Scientist: The target is a Fur family transcriptional regulator from Bacteroidota.

Target sequence: MTTNERLERLLINKGIRPTALRILIFRTLQEKENALSLADLEAELKTVDKSTIYRTLSVLLQHTLIHSIDDGEGITKYGACPDGCTCNAAEHSGFSDLHLHFTCEHCHRTYCFRGMPVPKVNVPEGFQIHSANYMLMGLCPECEKYKH

Starting binder sequence: PNLLPIPEYDENGELTRAKATYYPEPEPDDDENYVIDLAIDEALEFLRENPKVKSIEVSLTYQGNPITIYVAYDPKTDTPSISVDIDEDARRNR

Folding the sequences together gives this model.
């Protein structure tokens, strides 16, 4: 099965009619191990304008194919969910292992650490948790040499 | 067919660009983003079926608002070029 055929089926399973543009942007996010900002996507997709990219991201977010995070430096970034159902694993806590992120303070990449445990927290009675993000800040292996 | 292309021939008589009008048939709860994406899909299919045509300009009207879509496709890099122009001032005046 080709990559585009697999992505087509994934979009259909999430209730999204697949279009060439939706597949292109979702594939671009899946091919990266790190979360991308709108500016990163604009640079990666050089020939697709920013408003068109943003419009498609909104559809993918609404159907939980991708997630958004603040990268710890005030930039919104977007990451693909390979199984697309990390929120479905949370009963009513909303926590997911796919929400562990690391932002490198030198190169500004935001990594998605999948499969790593995130501490479970208890909140006061009556609070409902719908989502959470666990963000680490530091230097990635490629930027370790700038350590002092 | 929802896309009606009007070819533009170059100085050598070759079809390298096209203009088209897209006539959407939206369902009542279809939104503008979905209609635009359908127009893009038809434009890309036209370019794949007509490989000498390098680009197409698609015009449509949705809920009284004019939209222009510019689509090109480079088979060497397998990358589309897509730009959407929406008249934001007409939207604010409604």
């Amino acid at each position: 099965m080709t990559t585009n055929e697999r992505l087509e089926r994934l979009l259909i399973n999430k209730g999204i009619r697949p279009t060439a543009l939706r597949i292109l942007i979702f594939r671009t996010l899946q091919e990266k191990e790190n979360a991308l900002s709108l500016a990163d996507l604009e640079a990666e997709l050089k020939t697709v304008d920013k408003s068109t990219i943003y419009r498609t991201l909104s559809v993918l977010l609404q159907h939980t194919l991708i997630h958004s995070i603040d990268d710890g430096e005030g930039i919104t970034k977007y990451g693909a969910c390979p199984d697309g159902c990390t929120c479905n694993a949370a009963e009513h806590s909303g926590f997911s292992d796919l929400h562990l992120h690391f932002t490198c303070e030198h190169c500004h990449r935001t990594y998605c650490f999948r499969g790593m445990p995130v501490p479970k927290v208890n909140v006061p009675e009556g609070f409902q948790i719908h989502s959470a993000n666990y963000m680490l800040m530091g230097l990635c292996p490629e930027c370790e040499k700038y350590k002092h | 067919p929802n896309l009606l292309p009007i070819p533009e021939y170059d100085e050598n008589g070759e079809l390298t660009r096209a203009k088209a009008t897209y006539y959407p048939e939206p369902e009542p709860d279809d939104d503008e983003n979905y209609v635009i994406d359908l127009a893009i899909d038809e434009a890309l299919e036209f370019l794949r079926e007509n490989p000498k045509v390098k680009s197409i300009e698609v015009s449509l009207t949705y809920q009284g608002n004019p939209i222009t879509i510019y689509v090109a496709y480079d088979p060497k890099t397998d990358t589309p070029s897509i730009s959407v122009d929406i008249d934001e001032d007409a939207r604010r005046n409604r």

The structures and outcomes we discuss are computed by a structural model, so they are plausible predictions that no measurement has verified.

The first step is D89→E in the binder. What does that aspartate touch?

Colleague: It sits in helix 2, with no lasting contact with the target. Predicted affinity is essentially unchanged, so the starting design remains the parent sequence, on which edits are made. Glutamate finds no partner either, which probably explains the indifference.

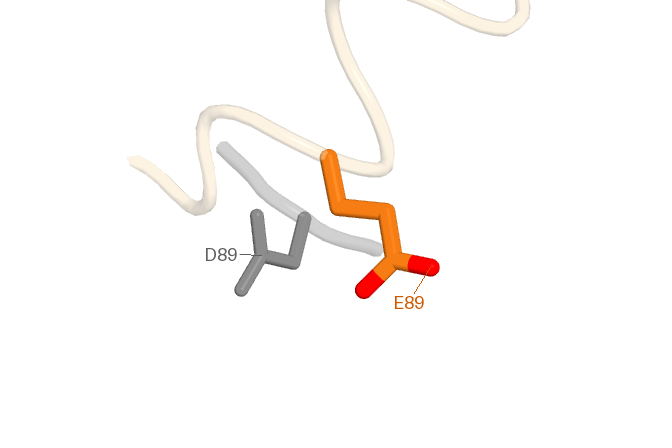
D89→E, with the old side chain gray and the new one orange; target residues, blue in close-ups, are too distant to appear here. Throughout, dashed lines are the polar contacts of just the one model drawn; the discussion ignores those that don't recur across predictions.

Scientist: What about Y34→Q with D41→Y?

Colleague: Both are in helix 1. Y34 lies against the target's R17 and hydrogen-bonds to it, while D41 touches target T19 and hydrogen-bonds to the backbone of target A20. The pair gives a predicted loss and is dropped. The variant cannot be placed reliably, so its contacts are unknown. A bulky tyrosine may fit poorly where a short carboxylate meets the backbone, but either edit could be responsible.

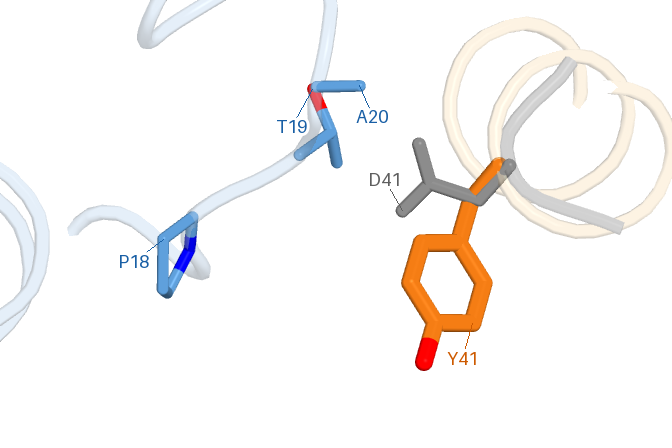
D41→Y, overlaid on the parent's pose, beside target P18, T19 and A20.

Scientist: And T79→I?

Colleague: T79, in strand 5, has no persistent target contact. This variant is predicted to bind more tightly and becomes the parent sequence. Isoleucine reaches the target's L45, so the likely benefit is a new hydrophobic contact beside the strand's existing hydrogen bonds.

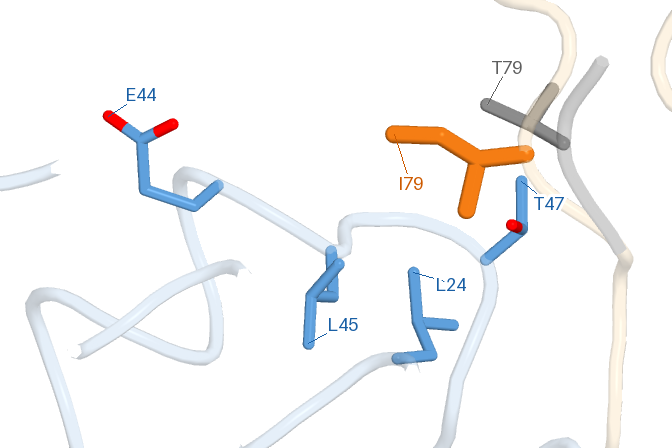
T79→I near target L24, E44, L45 and T47.

Scientist: On the same strand, what do S81→T and V84→S do?

Colleague: S81 only grazes target T47, and V84 hydrogen-bonds through its backbone to target D49. Predicted affinity falls, and neither edit is kept. T81 rests against T47, S84 retains the backbone bond, and binder I82 gains contact with target T52. Those contacts don't explain the loss, though serine may support a strand less well than valine.

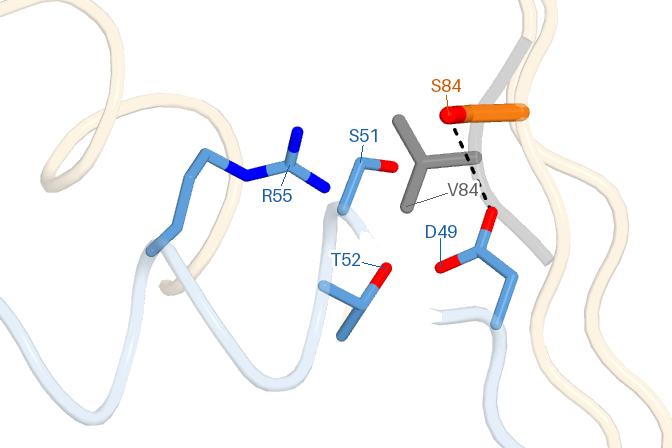
V84→S with target D49, S51, T52 and R55.

Scientist: Suppose those positions get S81→A and V84→Y instead.

Colleague: We start from the same light touch on target T47 and backbone bond to target D49. The result is a poorer predicted binder, so the parent sequence stands. A81 contacts T47, Y84 meets target T52 and hydrogen-bonds to target R55, and binder I40 and I82 reach target L21. However, the backbone bond from position 84 is gone. The added contacts may not make up for a disturbed strand.

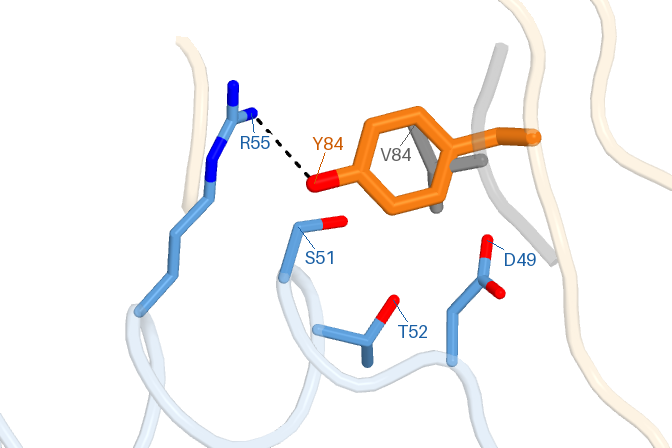
V84→Y with target D49, S51, T52 and R55.

Scientist: Back in helix 1, how do D37→T and I40→W fare?

Colleague: D37 touches the target's T19 and forms salt bridges with its R22 and R55, while I40 just brushes target L21 and R55. There is a large predicted loss, and the pair is discarded. No dependable binding arrangement emerges. Threonine cannot supply the charge that pairs with the arginines, and tryptophan may crowd the interface, but their effects can't be separated here.

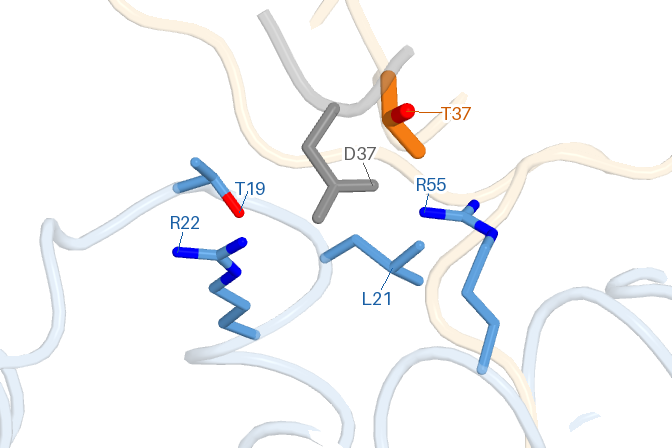
D37→T, overlaid on the parent's pose, among target T19, L21, R22 and R55.

Scientist: What happens with D41→I alone?

Colleague: D41 is the aspartate that lies against target T19 and bonds to the backbone of target A20. The edit is computed to be strongly unfavorable and is left behind. The binder's placement becomes uncertain. Isoleucine's side chain cannot accept a hydrogen bond, so losing that anchor is the likely cause, which also fits the loss when tyrosine occupies this position.

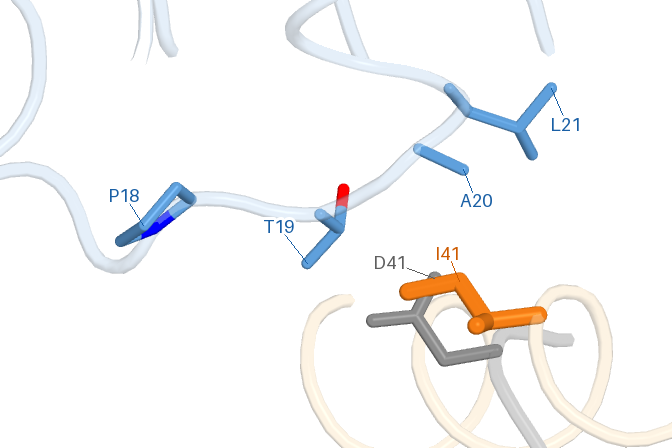
D41→I with target P18, T19, A20 and L21.

Scientist: And D37→Q by itself?

Colleague: That replaces the aspartate bridging target R22 and R55. The variant is predicted to bind more weakly, so D37 stays. Glutamine touches target T19 and L21 and hydrogen-bonds to target T56, but the salt bridges vanish. Together with the threonine variant, this suggests that a neutral polar group cannot stand in for the negative charge.

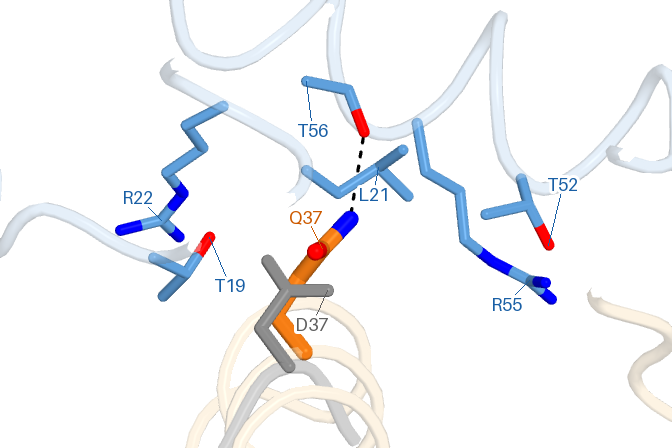
D37→Q amid target T19, L21, R22, R55 and T56.

Scientist: The next step combines N33→D and D85→E. Where do they sit?

Colleague: N33, in helix 1, leans on target R55 and makes a backbone hydrogen bond to it. D85, in strand 5, has no regular target partner. Predicted affinity rises, and both edits enter the parent sequence. D33 forms salt bridges with target R22 and R55, and binder D37 gains contact with target L21. E85 still has no steady contact, so the extra charge near the arginines is the likelier explanation, although neither edit is tested alone.

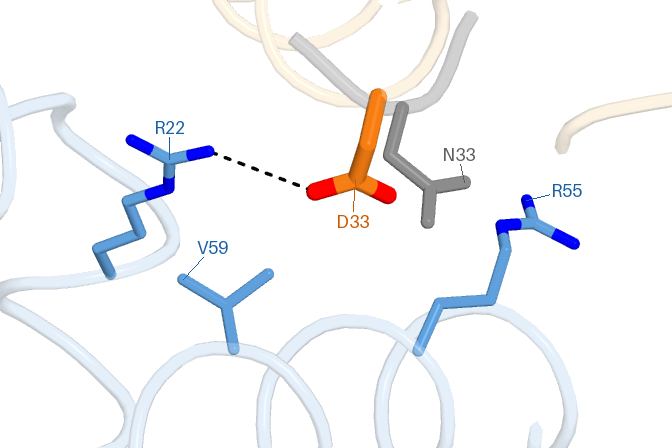
N33→D with target R22, R55 and V59.

Scientist: What about Y34→D together with S81→A?

Colleague: In this parent, Y34 rests against target R17 and T19, and S81 against target T47. The combination is a better predicted binder and is carried forward. D34 keeps contact with R17 and forms a salt bridge with target R22, while A81 still meets T47. Binder D33 gives up its bridge to R22 but reaches target V59, and binder L38 now touches R17. A bridge from binder D78 to target R27 also disappears. An acid at 34 plausibly suits this arginine-rich patch, though alanine may contribute too.

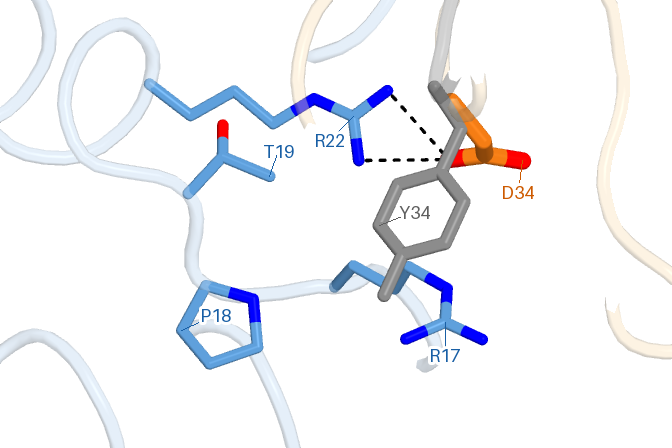
Y34→D beside target R17, P18, T19 and R22.

Scientist: What if D33→N restores the asparagine, alongside S83→K?

Colleague: D33 now touches target R55 and V59, with a salt bridge and a backbone hydrogen bond to R55. S83, in strand 5, skims target D49. Predicted binding is about level, and the parent sequence is retained. N33 preserves everything but the salt bridge, and K83 lies against D49. The charge at 33 may matter less once binder D34 engages target R22, or lysine may offset its removal.

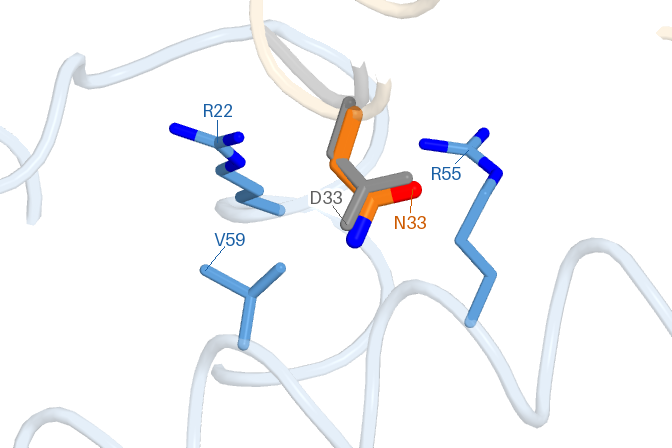
D33→N with target R22, R55 and V59.

Scientist: How about D34→Q and L44→I, both in helix 1?

Colleague: D34 contacts target R17 and pairs with target R22, while L44 has only marginal contact with target A20. Predicted affinity falls sharply, so both are rejected. I44 settles against A20, but Q34 holds no steady contact. The binder also loses D30's salt bridge to target R17, D33's contact with target V59 and D37's hydrogen bond to target T19. Removing the charge may loosen this whole network, although isoleucine could share the blame.

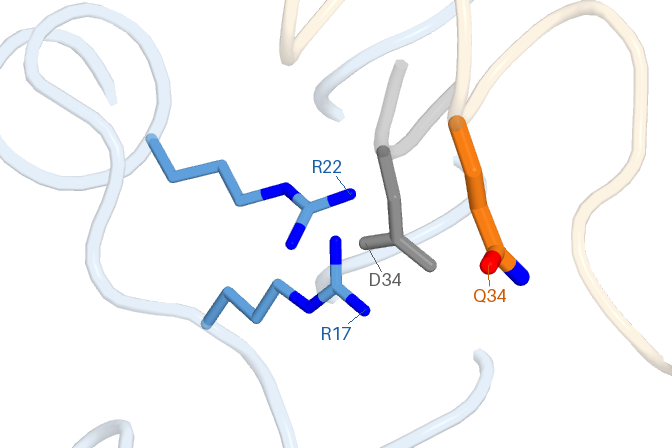
D34→Q near target R17 and R22.

Scientist: And L38→Q with I82→S?

Colleague: L38, in helix 1, lies along target R17. I82, in strand 5, makes backbone-to-backbone hydrogen bonds with target T47 and D49. This is a much poorer predicted binder and goes no further. Its position on the target is unresolved. Both edits swap a hydrophobic side chain for a polar one, which could weaken the interface or the binder's own fold.

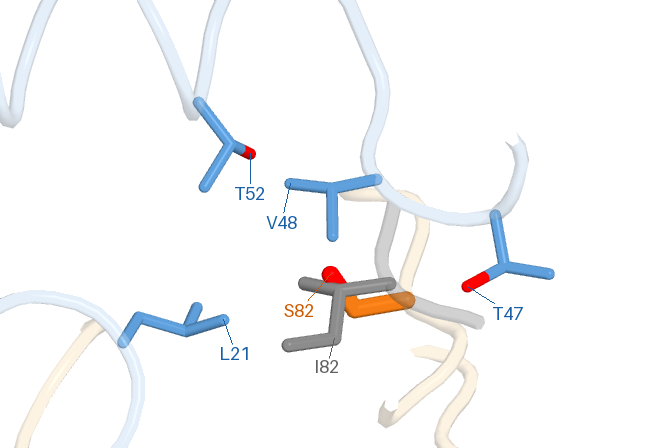
I82→S with target L21, T47, V48 and T52.

Scientist: What do A81→T and I82→A do?

Colleague: A81 touches target T47, next to I82's backbone bonds with target T47 and D49. The variant is predicted to bind far more weakly, and the parent sequence stays. T81 and A82 preserve those contacts, yet binder I79 loses target L45, and binder V84 loses its backbone bond to D49. Isoleucine's bulk may hold the strand in position, even though its backbone does the bonding. Both replacements of I82 fit that idea, but each comes with another edit.

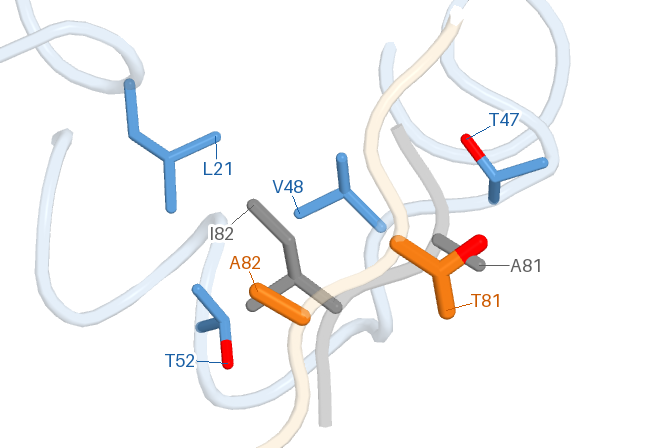
I82→A and A81→T with target L21, T47, V48 and T52.

Scientist: What about D33→W with L38→G?

Colleague: D33 has its salt bridge and backbone bond to target R55 and touches target V59, while L38 contacts target R17. The pair is computed to be unfavorable and is not adopted. W33 lies against target T52 and R55 without those bonds, and G38 scarcely reaches R17. The lost interactions, along with glycine's tendency to destabilize helices, could account for it.

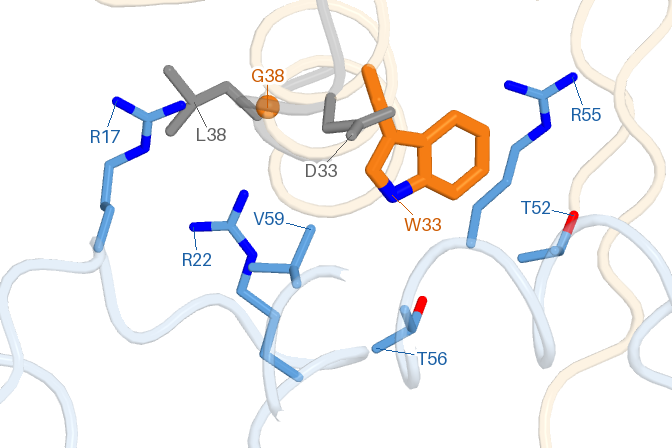
D33→W and L38→G with target R17, R22, T52, R55 and V59.

Scientist: Which design comes out best overall?

Colleague: The one carrying T79→I, N33→D, D85→E, Y34→D and S81→A. It shows a large predicted gain over the start, and its interface is modelled with confidence.

Final binder sequence: PNLLPIPEYDENGELTRAKATYYPEPEPDDDEDDVIDLAIDEALEFLRENPKVKSIEVSLTYQGNPITIYVAYDPKTDIPAISVEIDEDARRNR

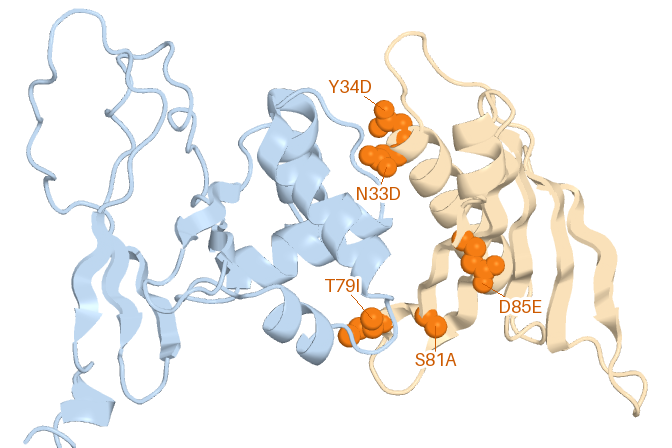
The whole final complex, with the target pale blue, the binder pale orange and side chains that differ from the start as orange spheres.

Scientist: So what does this target want from a binder?

Colleague: The predictions favor an acidic helix facing the target's R17, R22 and R55. Binder D37 bridges R22 and R55, D34 pairs with R22, and the loop residues E27 and D30 pair with R17. Position 41 favors an aspartate that can hydrogen-bond to the backbone of target A20. Single edits support D37 and D41, whereas the case for D34 rests on paired edits. Position 33 suits aspartate, with asparagine apparently tolerated.

They also favor a strand whose backbone, at binder positions 80, 82 and 84, bonds to target T47 and D49. Isoleucine at 79 adds hydrophobic contact with target L45, and the binder's I82, V84 and helical L38 appear worth keeping.

Avoid neutralizing binder positions 34 and 37, putting a hydrophobic or aromatic side chain at 41, or shrinking 82. In these predictions, extra contacts do not compensate for losing the central salt bridges or disturbing the strand's backbone bonds.